Nanobody substitutions against a DUF1934 domain from Prevotellamassilia

The surface covered by this nanobody belongs to a DUF1934 domain-containing protein from Prevotellamassilia. It consists mostly of strands, with adjoining loops and a small helical stretch. All structures and binding outcomes here come from computation, and none has been measured.

Target sequence: MKKIKIESSLLTHTEHGEERIENQTEGHCEVGEHGVRLTFDELEENRHTVWVIADGLAECRRSGDVTSRFVFVPQRMLEAPYVIHGQTLPMQLYTHALSLKLSPKGGRCEIRYTLLQGGQAVADNHLELRFTFL

Starting nanobody: QVQLQESGGGLVQAGGSLRLSCAASGSTLSMQIVGWYRQAPGKQREFVAISAFVVTSYAGSVKGRFTISRDNAKNTVYLQMNSLEPEDTAVYYCNVNIGGRSYWGQGTQVTVSA

This is the structural model for those sequences.
């Protein structure tokens, strides 16, 4: 398990506009035979995040003020339960594209996906994760 | 930096109405999950209302009396409270969730007298 710097950029487009959210933090990376596991905490936000990213599959689990499990499989629509302060919001996501590029110094993951609620598209998202070994 | 400011609380007779406001800076509320929560003395904070994209949901105790709404031009969320009862007495908090991170206002007191 290696220490990493994690940088994220989420570009969100909805009927109400477009917004970019960027974060960086430190965490840990486990490199496996088929992908990577990234773990980090954002204590100011009371949020613990675990990413498991492999070729053709990514999973993001969050816990804290929000509990969620997003599974990304290209060209598939999957349930994406989202619990915020005790309220369950039934969400779905459809993954358009997922890529993982690894190097000796870290890696980069890109995910393009649509969020849905009640079968209705509510947001189009482009997520970029970049991690660098420290 | 996201900041939230609640207003519109006060003292009102049972059966009356109040409109709470939550003005935001540092983020566009129309793109976010927003909600109202309340805490009476000696009790845990409880859910009141949430607006998330195309879903609006209410606690059973306020359904039909309270309405959450938005004014996107003013970057403000409202809670219209009608037919108020003494049991609605609490501090009311606005919550915004942005990318999985929660932001809370400092709260506004609502007191409903018999």
């Amino acid at each position: 398990m290696k220490k990493i710097k994690i940088e994220s950029s989420l570009l969100t487009h909805t009927e109400h506009g477009e917004e970019r959210i960027e974060n960086q933090t430190e965490g840990h990376c486990e490199v496996g035979e088929h992908g990577v596991r990234l773990t980090f905490d954002e204590l100011e936000e009371n949020r613990h995040t675990v990413w498991v990213i492999a070729d053709g599959l990514a999973e993001c689990r969050r816990s804290g003020d929000v509990t969620s499990r997003f599974v990304f499989v290209p060209q598939r629509m999957l349930e994406a339960p989202y619990v915020i302060h005790g309220q369950t919001l039934p969400m779905q996501l459809y993954t358009h594209a997922l890529s993982l590029k690894l190097s000796p110094k870290g890696g980069r993951c890109e995910i393009r996906y649509t969020l849905l609620q009640g079968g209705q598209a509510v947001a189009d998202n482009h997520l970029e994760l970049r991690f660098t070994f420290l | 930096q996201v900041q939230l400011q609640e207003s519109g609380g006060g003292l009102v007779q049972a059966g009356g109405s109040l409109r709470l406001s939550c003005a935001a800076s540092g983020s566009t509320l129309s793109m976010q999950i927003v909600g109202w929560y309340r805490q009476a003395p000696g009790k845990q904070r409880e859910f009141v209302a949430i607006s998330a994209f195309v879903v609006t949901s209410y606690a059973g105790s306020v359904k039909g009396r309270f309405t959450i709404s938005r004014d996107n031009a003013k970057n403000t969320v409202y809670l219209q409270m009608n037919s108020l009862e003494p049991e609605d007495t609490a501090v009311y908090y606005c919550n915004v969730n942005i990318g999985g991170r929660s932001y809370w206002g400092q709260g506004t007191q609502v007191t409903v007298s018999a």

Numbering is sequential along each chain and follows no antibody scheme. Substitutions are always in the binder, and each variant is compared with the working design, the best so far.

1. G100K puts a lysine in CDR3, where the glycine only grazes target R47, V66 and Y82. The variant is predicted to bind far more weakly and is dropped. It cannot be placed reliably on the target, so any explanation is tentative: lysine may crowd the loop or be repelled by target R47.

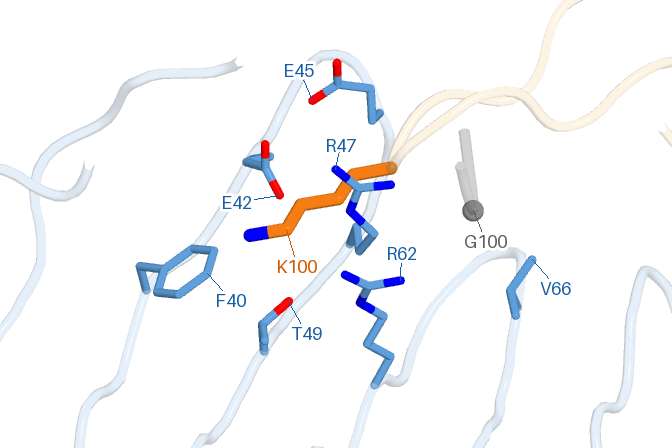
G100K laid onto the earlier design's pose near target R47, R62 and V66, with the old side chain gray, the new one orange and target residues blue. Each close-up shows one of several predicted models, with close polar atoms joined by dashes; the text counts only contacts that most of the models share.

2. I33Q, V54Y and G99E span all three CDRs. Binder I33 rests on target Y82 and L89, V54 lies against target Q117 and V122, and the backbones of V54 and G99 hydrogen-bond to target Q117 and R47, respectively. The modelled interaction gets much weaker, and the starting design stays. No dependable pose emerges. A polar glutamine on hydrophobic surface is one suspect, but the substitutions cannot be separated.

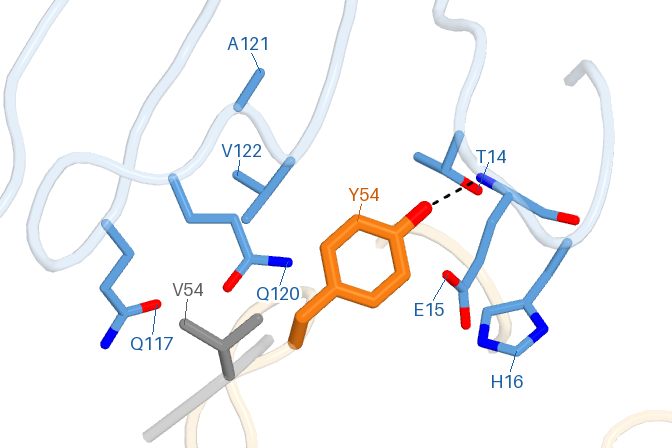
V54Y beside target Q117, Q120 and V122.

3. M31N replaces a CDR1 methionine lying across target T12 and H16 through E19. Predicted binding is essentially unchanged, so the methionine stays. The asparagine touches and hydrogen-bonds to target T14, apparently trading broad contact for a polar link of similar worth.

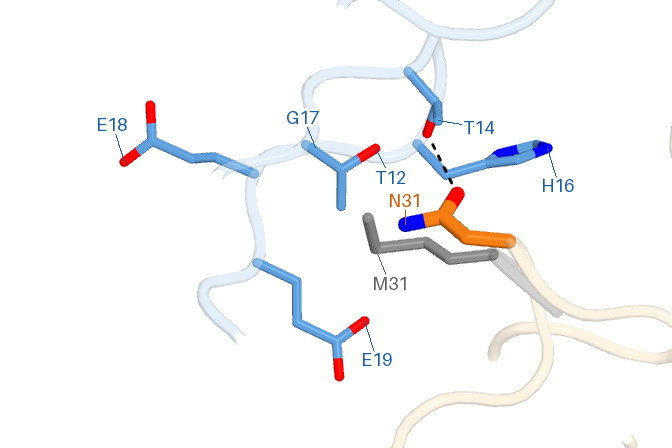
M31N with target T14, H16 and E19.

4. S30I enlarges a CDR1 serine that touches target H16. This variant is predicted to bind more tightly and becomes the working design. The isoleucine meets both H16 and E19 of the target, and its backbone hydrogen-bonds to E19. Binder L29 also reaches E19, and framework N95 bonds to target H85, while binder M31 loses contacts. The benefit may come from reseating the loop as much as from added bulk.

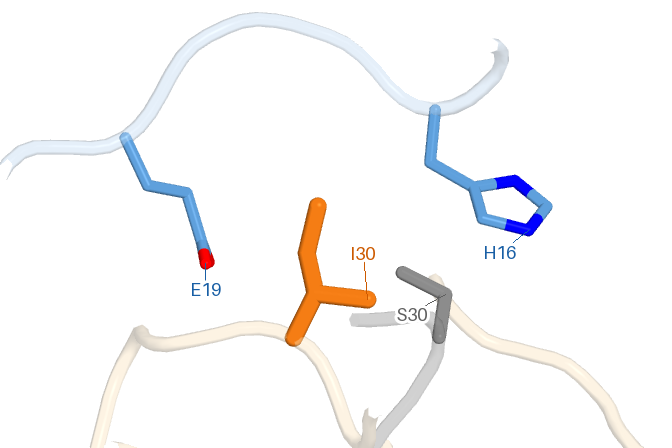
S30I near target H16 and E19, with the old binder laid onto the new pose.

5. G99R changes a CDR3 glycine that now just brushes target I21 and N23. The modelled interaction gets weaker, and the variant is set aside. Arginine lies against target I21 and makes a backbone hydrogen bond to target R47, but binder I30 loses its hold on target E19. That loss may outweigh the gains.

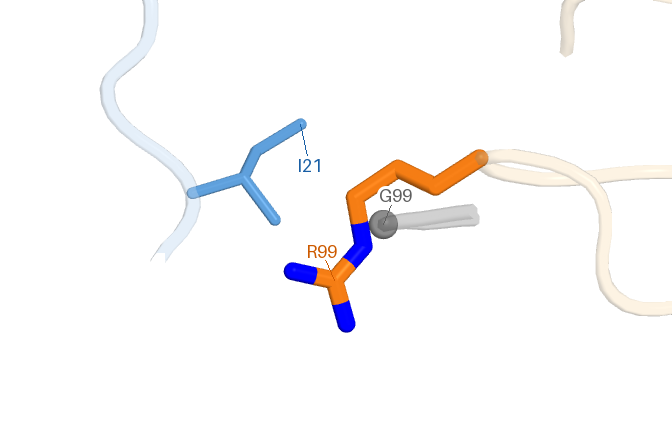
G99R next to target I21.

6. I50V shortens a CDR2 isoleucine in faint contact with target I84, Q87 and L89. Binding is predicted to be weaker, so isoleucine stays. Valine makes no lasting contact with the target, suggesting that even a light touch on this largely hydrophobic patch is useful.

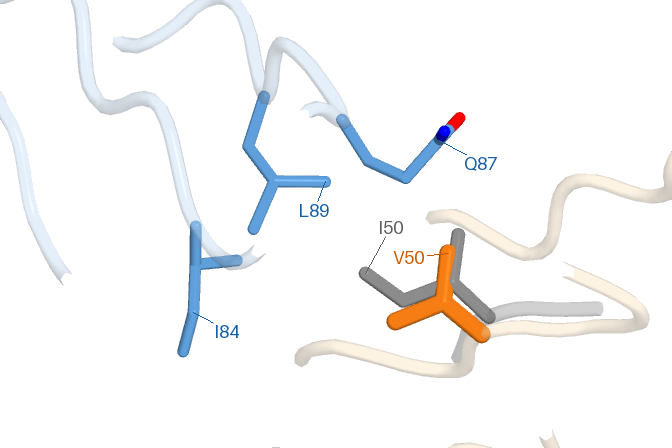
I50V facing target I84, Q87 and L89.

7. V54R and V55I alter neighbouring CDR2 valines. Both touch target Q117 and hydrogen-bond to it through their backbones, and V54 also meets target V122. The modelled interaction gets stronger, and both substitutions are carried forward. R54 keeps the backbone bond and the V122 contact while adding a hydrogen bond to target Q120; I55 rests on target L89 and Q117. Longer reach probably helps, though either substitution could be responsible.

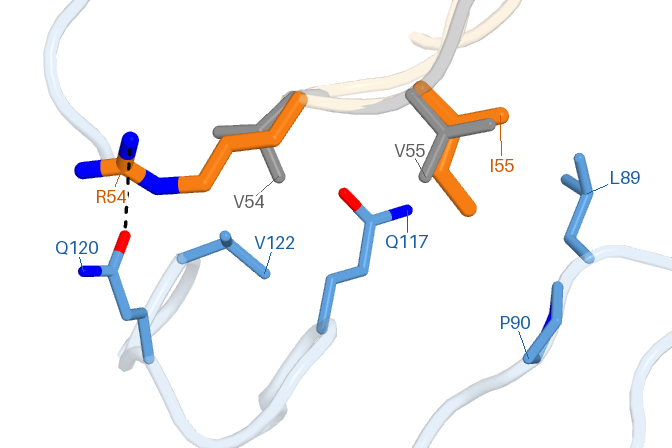
V54R and V55I among target L89, Q117, Q120 and V122.

8. G99R returns on the new working design, where the glycine still skims target I21 and N23. It is again predicted to bind more weakly and is not kept. The arginine touches target E19 and I21 without forming a salt bridge, while binder L29 loses its contact with E19 and I30 its backbone bond there. CDR3 and CDR1 may be competing for this glutamate.

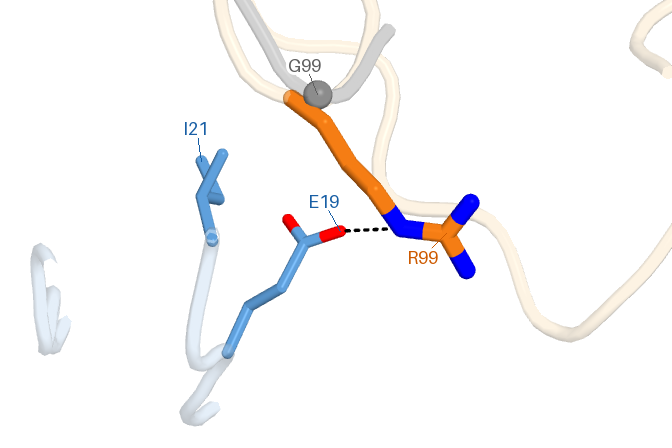
G99R beside target E19 and I21.

9. I30S, F53G and N97I come together. Binder I30 engages target H16 and E19, F53 lies on target M91, Q117 and V122, and N97 is only just within reach of target Y82 and I84. The modelled interaction gets far weaker, leaving the working design in place. S30 hydrogen-bonds to E19 and I97 touches I84, but G53 offers only a backbone bond to Q117, and binder A52 and R54 lose theirs. Removing the ring plausibly unsettles CDR2, although undoing S30I may also cost something.

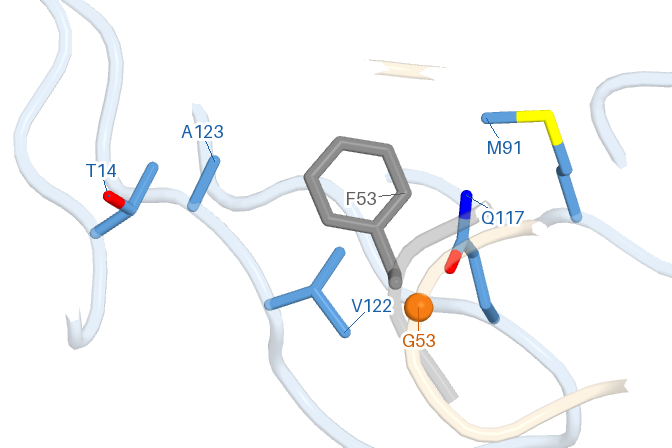
F53G with target M91, Q117 and V122.

10. M31N, A52F and G99R are combined. Binder M31 has no persistent contact by now, A52 touches target L89 and bonds through its backbone to target Q117, and G99 grazes target I21 and N23. This variant is predicted to bind much more tightly and becomes the working design. F52 spreads over target Y82, L89 and M91 while keeping the backbone bond. N31 hydrogen-bonds to target T14. R99 now forms a salt bridge with target E19, touches I21 and bonds through its backbone to target R47, as binder L29 and I30 release E19. Given the earlier single substitutions, the new ring on hydrophobic surface is the likeliest contributor, but the three may cooperate.

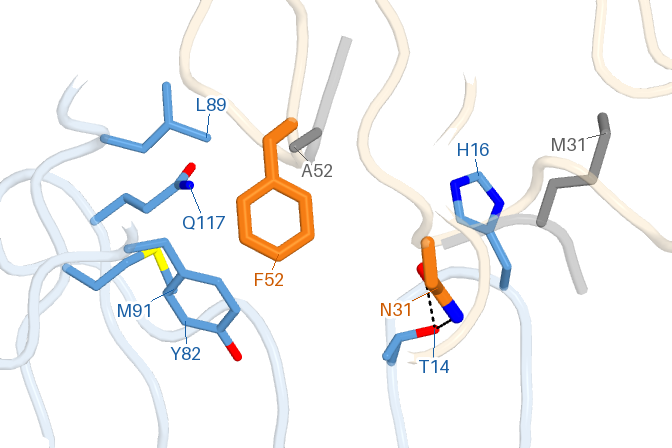
A52F and M31N with target T14, Y82, L89 and M91.

11. I33V, F53L and S102L each affect a contact residue. Binder I33 sits on target I84 and L89, F53 on target T14 and V122, and S102 hydrogen-bonds to target H85 and, through its backbone, to target D65. Predicted binding is far weaker, and none is kept. The pose is too uncertain to assign new contacts. Leucine lacks serine's hydroxyl and the other replacements are smaller, so several losses could be adding up.

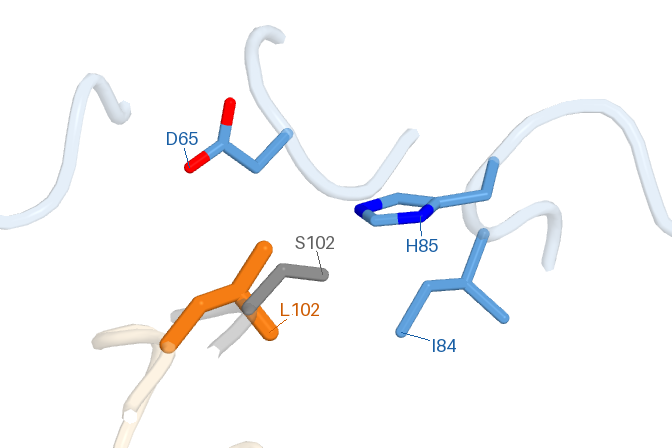
S102L near target D65, I84 and H85.

12. I50F, R54K and N97L replace binder residues touching, respectively, target L89, the target's Q117, Q120 and V122, and target I84. The modelled interaction gets much weaker, and the variant is discarded. F50 reaches I84 as well as L89, K54 lacks arginine's hydrogen bond to Q120, and L97 meets target V66 instead of I84. Binder S102 loses its bonds to target D65 and H85. The added hydrophobic contact seems not to repay the lost polar links, though no single substitution can be blamed.

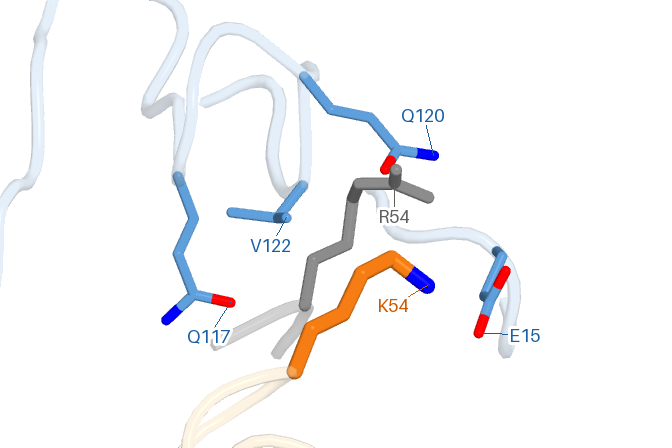
R54K beside target Q117, Q120 and V122.

13. F53L alone replaces the ring that rests on target T14 and V122. The variant is predicted to bind more weakly, so phenylalanine stays. Leucine keeps V122 and touches target Q117 but gives up T14, while binder I33 picks up target Y82. The broader aromatic side chain probably fills this space better.

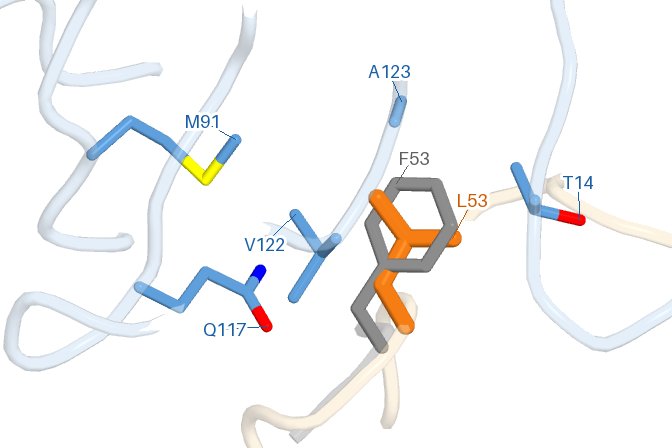
F53L with target T14, Q117 and V122.

14. F52M and R99S remove the ring on target Y82, L89 and M91 and the arginine paired with target E19. The modelled interaction gets far weaker, and the working design is unchanged. Methionine keeps the ring's partners, but serine only brushes target I21, R47 and R62. Binder R54 also loses its hydrogen bond to target Q120. The missing salt bridge may matter in this background, or flexible methionine may fit less snugly than a ring.

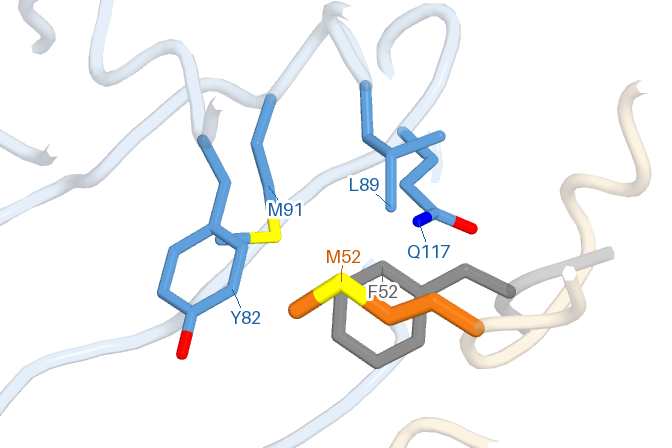
F52M over target Y82, L89 and M91.

15. I55T puts a small polar residue where isoleucine touches target L89, P90 and Q117. Predicted binding holds about level, and isoleucine is retained. Threonine keeps the backbone bond to Q117 and adds a side-chain hydrogen bond to it, which may offset the lost hydrophobic contact.

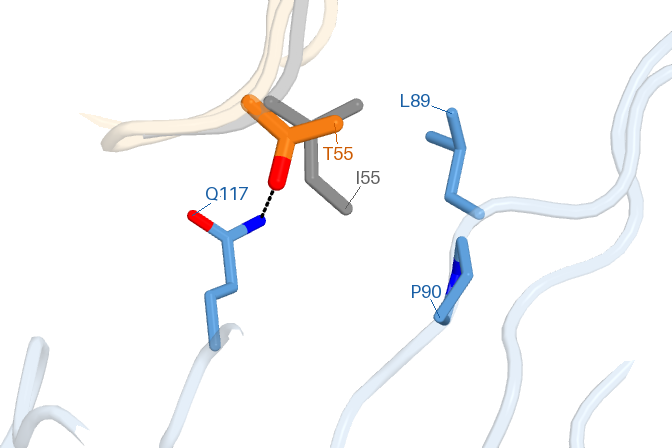
I55T near target L89, P90 and Q117.

16. F52G strips away the side chain covering target Y82, L89 and M91. The variant is predicted to bind far more weakly and is dropped. Glycine keeps only the backbone bond to target Q117; binder I55 loses its own, and F53 leaves target T14. Binder I33 and N97 gain contact with Y82, apparently without compensating. This single substitution supports a central role for the ring, although glycine may also loosen the loop.

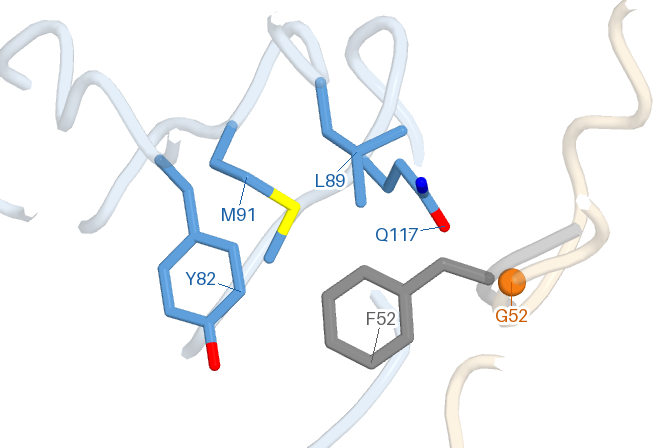
F52G with target Y82, L89, M91 and Q117.

The best design overall is variant 10, carrying S30I, M31N, A52F, V54R, V55I and G99R. It is predicted to bind much more tightly than the starting nanobody, with a confidently modelled interface.

Final nanobody: QVQLQESGGGLVQAGGSLRLSCAASGSTLINQIVGWYRQAPGKQREFVAISFFRITSYAGSVKGRFTISRDNAKNTVYLQMNSLEPEDTAVYYCNVNIRGRSYWGQGTQVTVSA

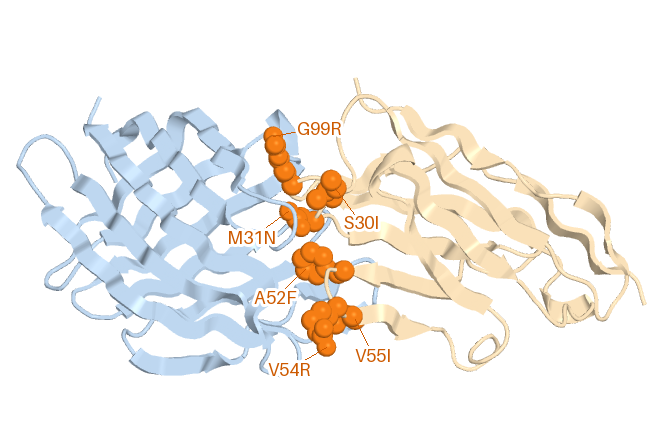
The whole final complex, with the target pale blue, the binder pale orange and side chains that differ from the start as orange spheres.

The predictions favor a binder that covers the target's hydrophobic Y82, I84, L89 and M91 while hydrogen-bonding to target Q117 through the CDR2 backbone. The clearest side-chain preferences are phenylalanine at binder 52 over that patch, phenylalanine at 53 between target T14 and V122, and isoleucine over valine at 50. Isoleucine also beats serine at 30, beside target H16. Position 55 accepts isoleucine or threonine, and 31 appears tolerant.

Around the edges, the favored design uses polar partners: binder R54 for target Q120, S102 for target D65 and H85, and R99 for target E19. These rest on combined substitutions, and R99 depends on context, weakening predicted binding when added alone and forming its salt bridge only in company. The predictions argue against shrinking binder 50, 52 or 53 and against lysine at 100. Less certainly, they discourage changing I33 or putting hydrophobic residues at 97 and 102.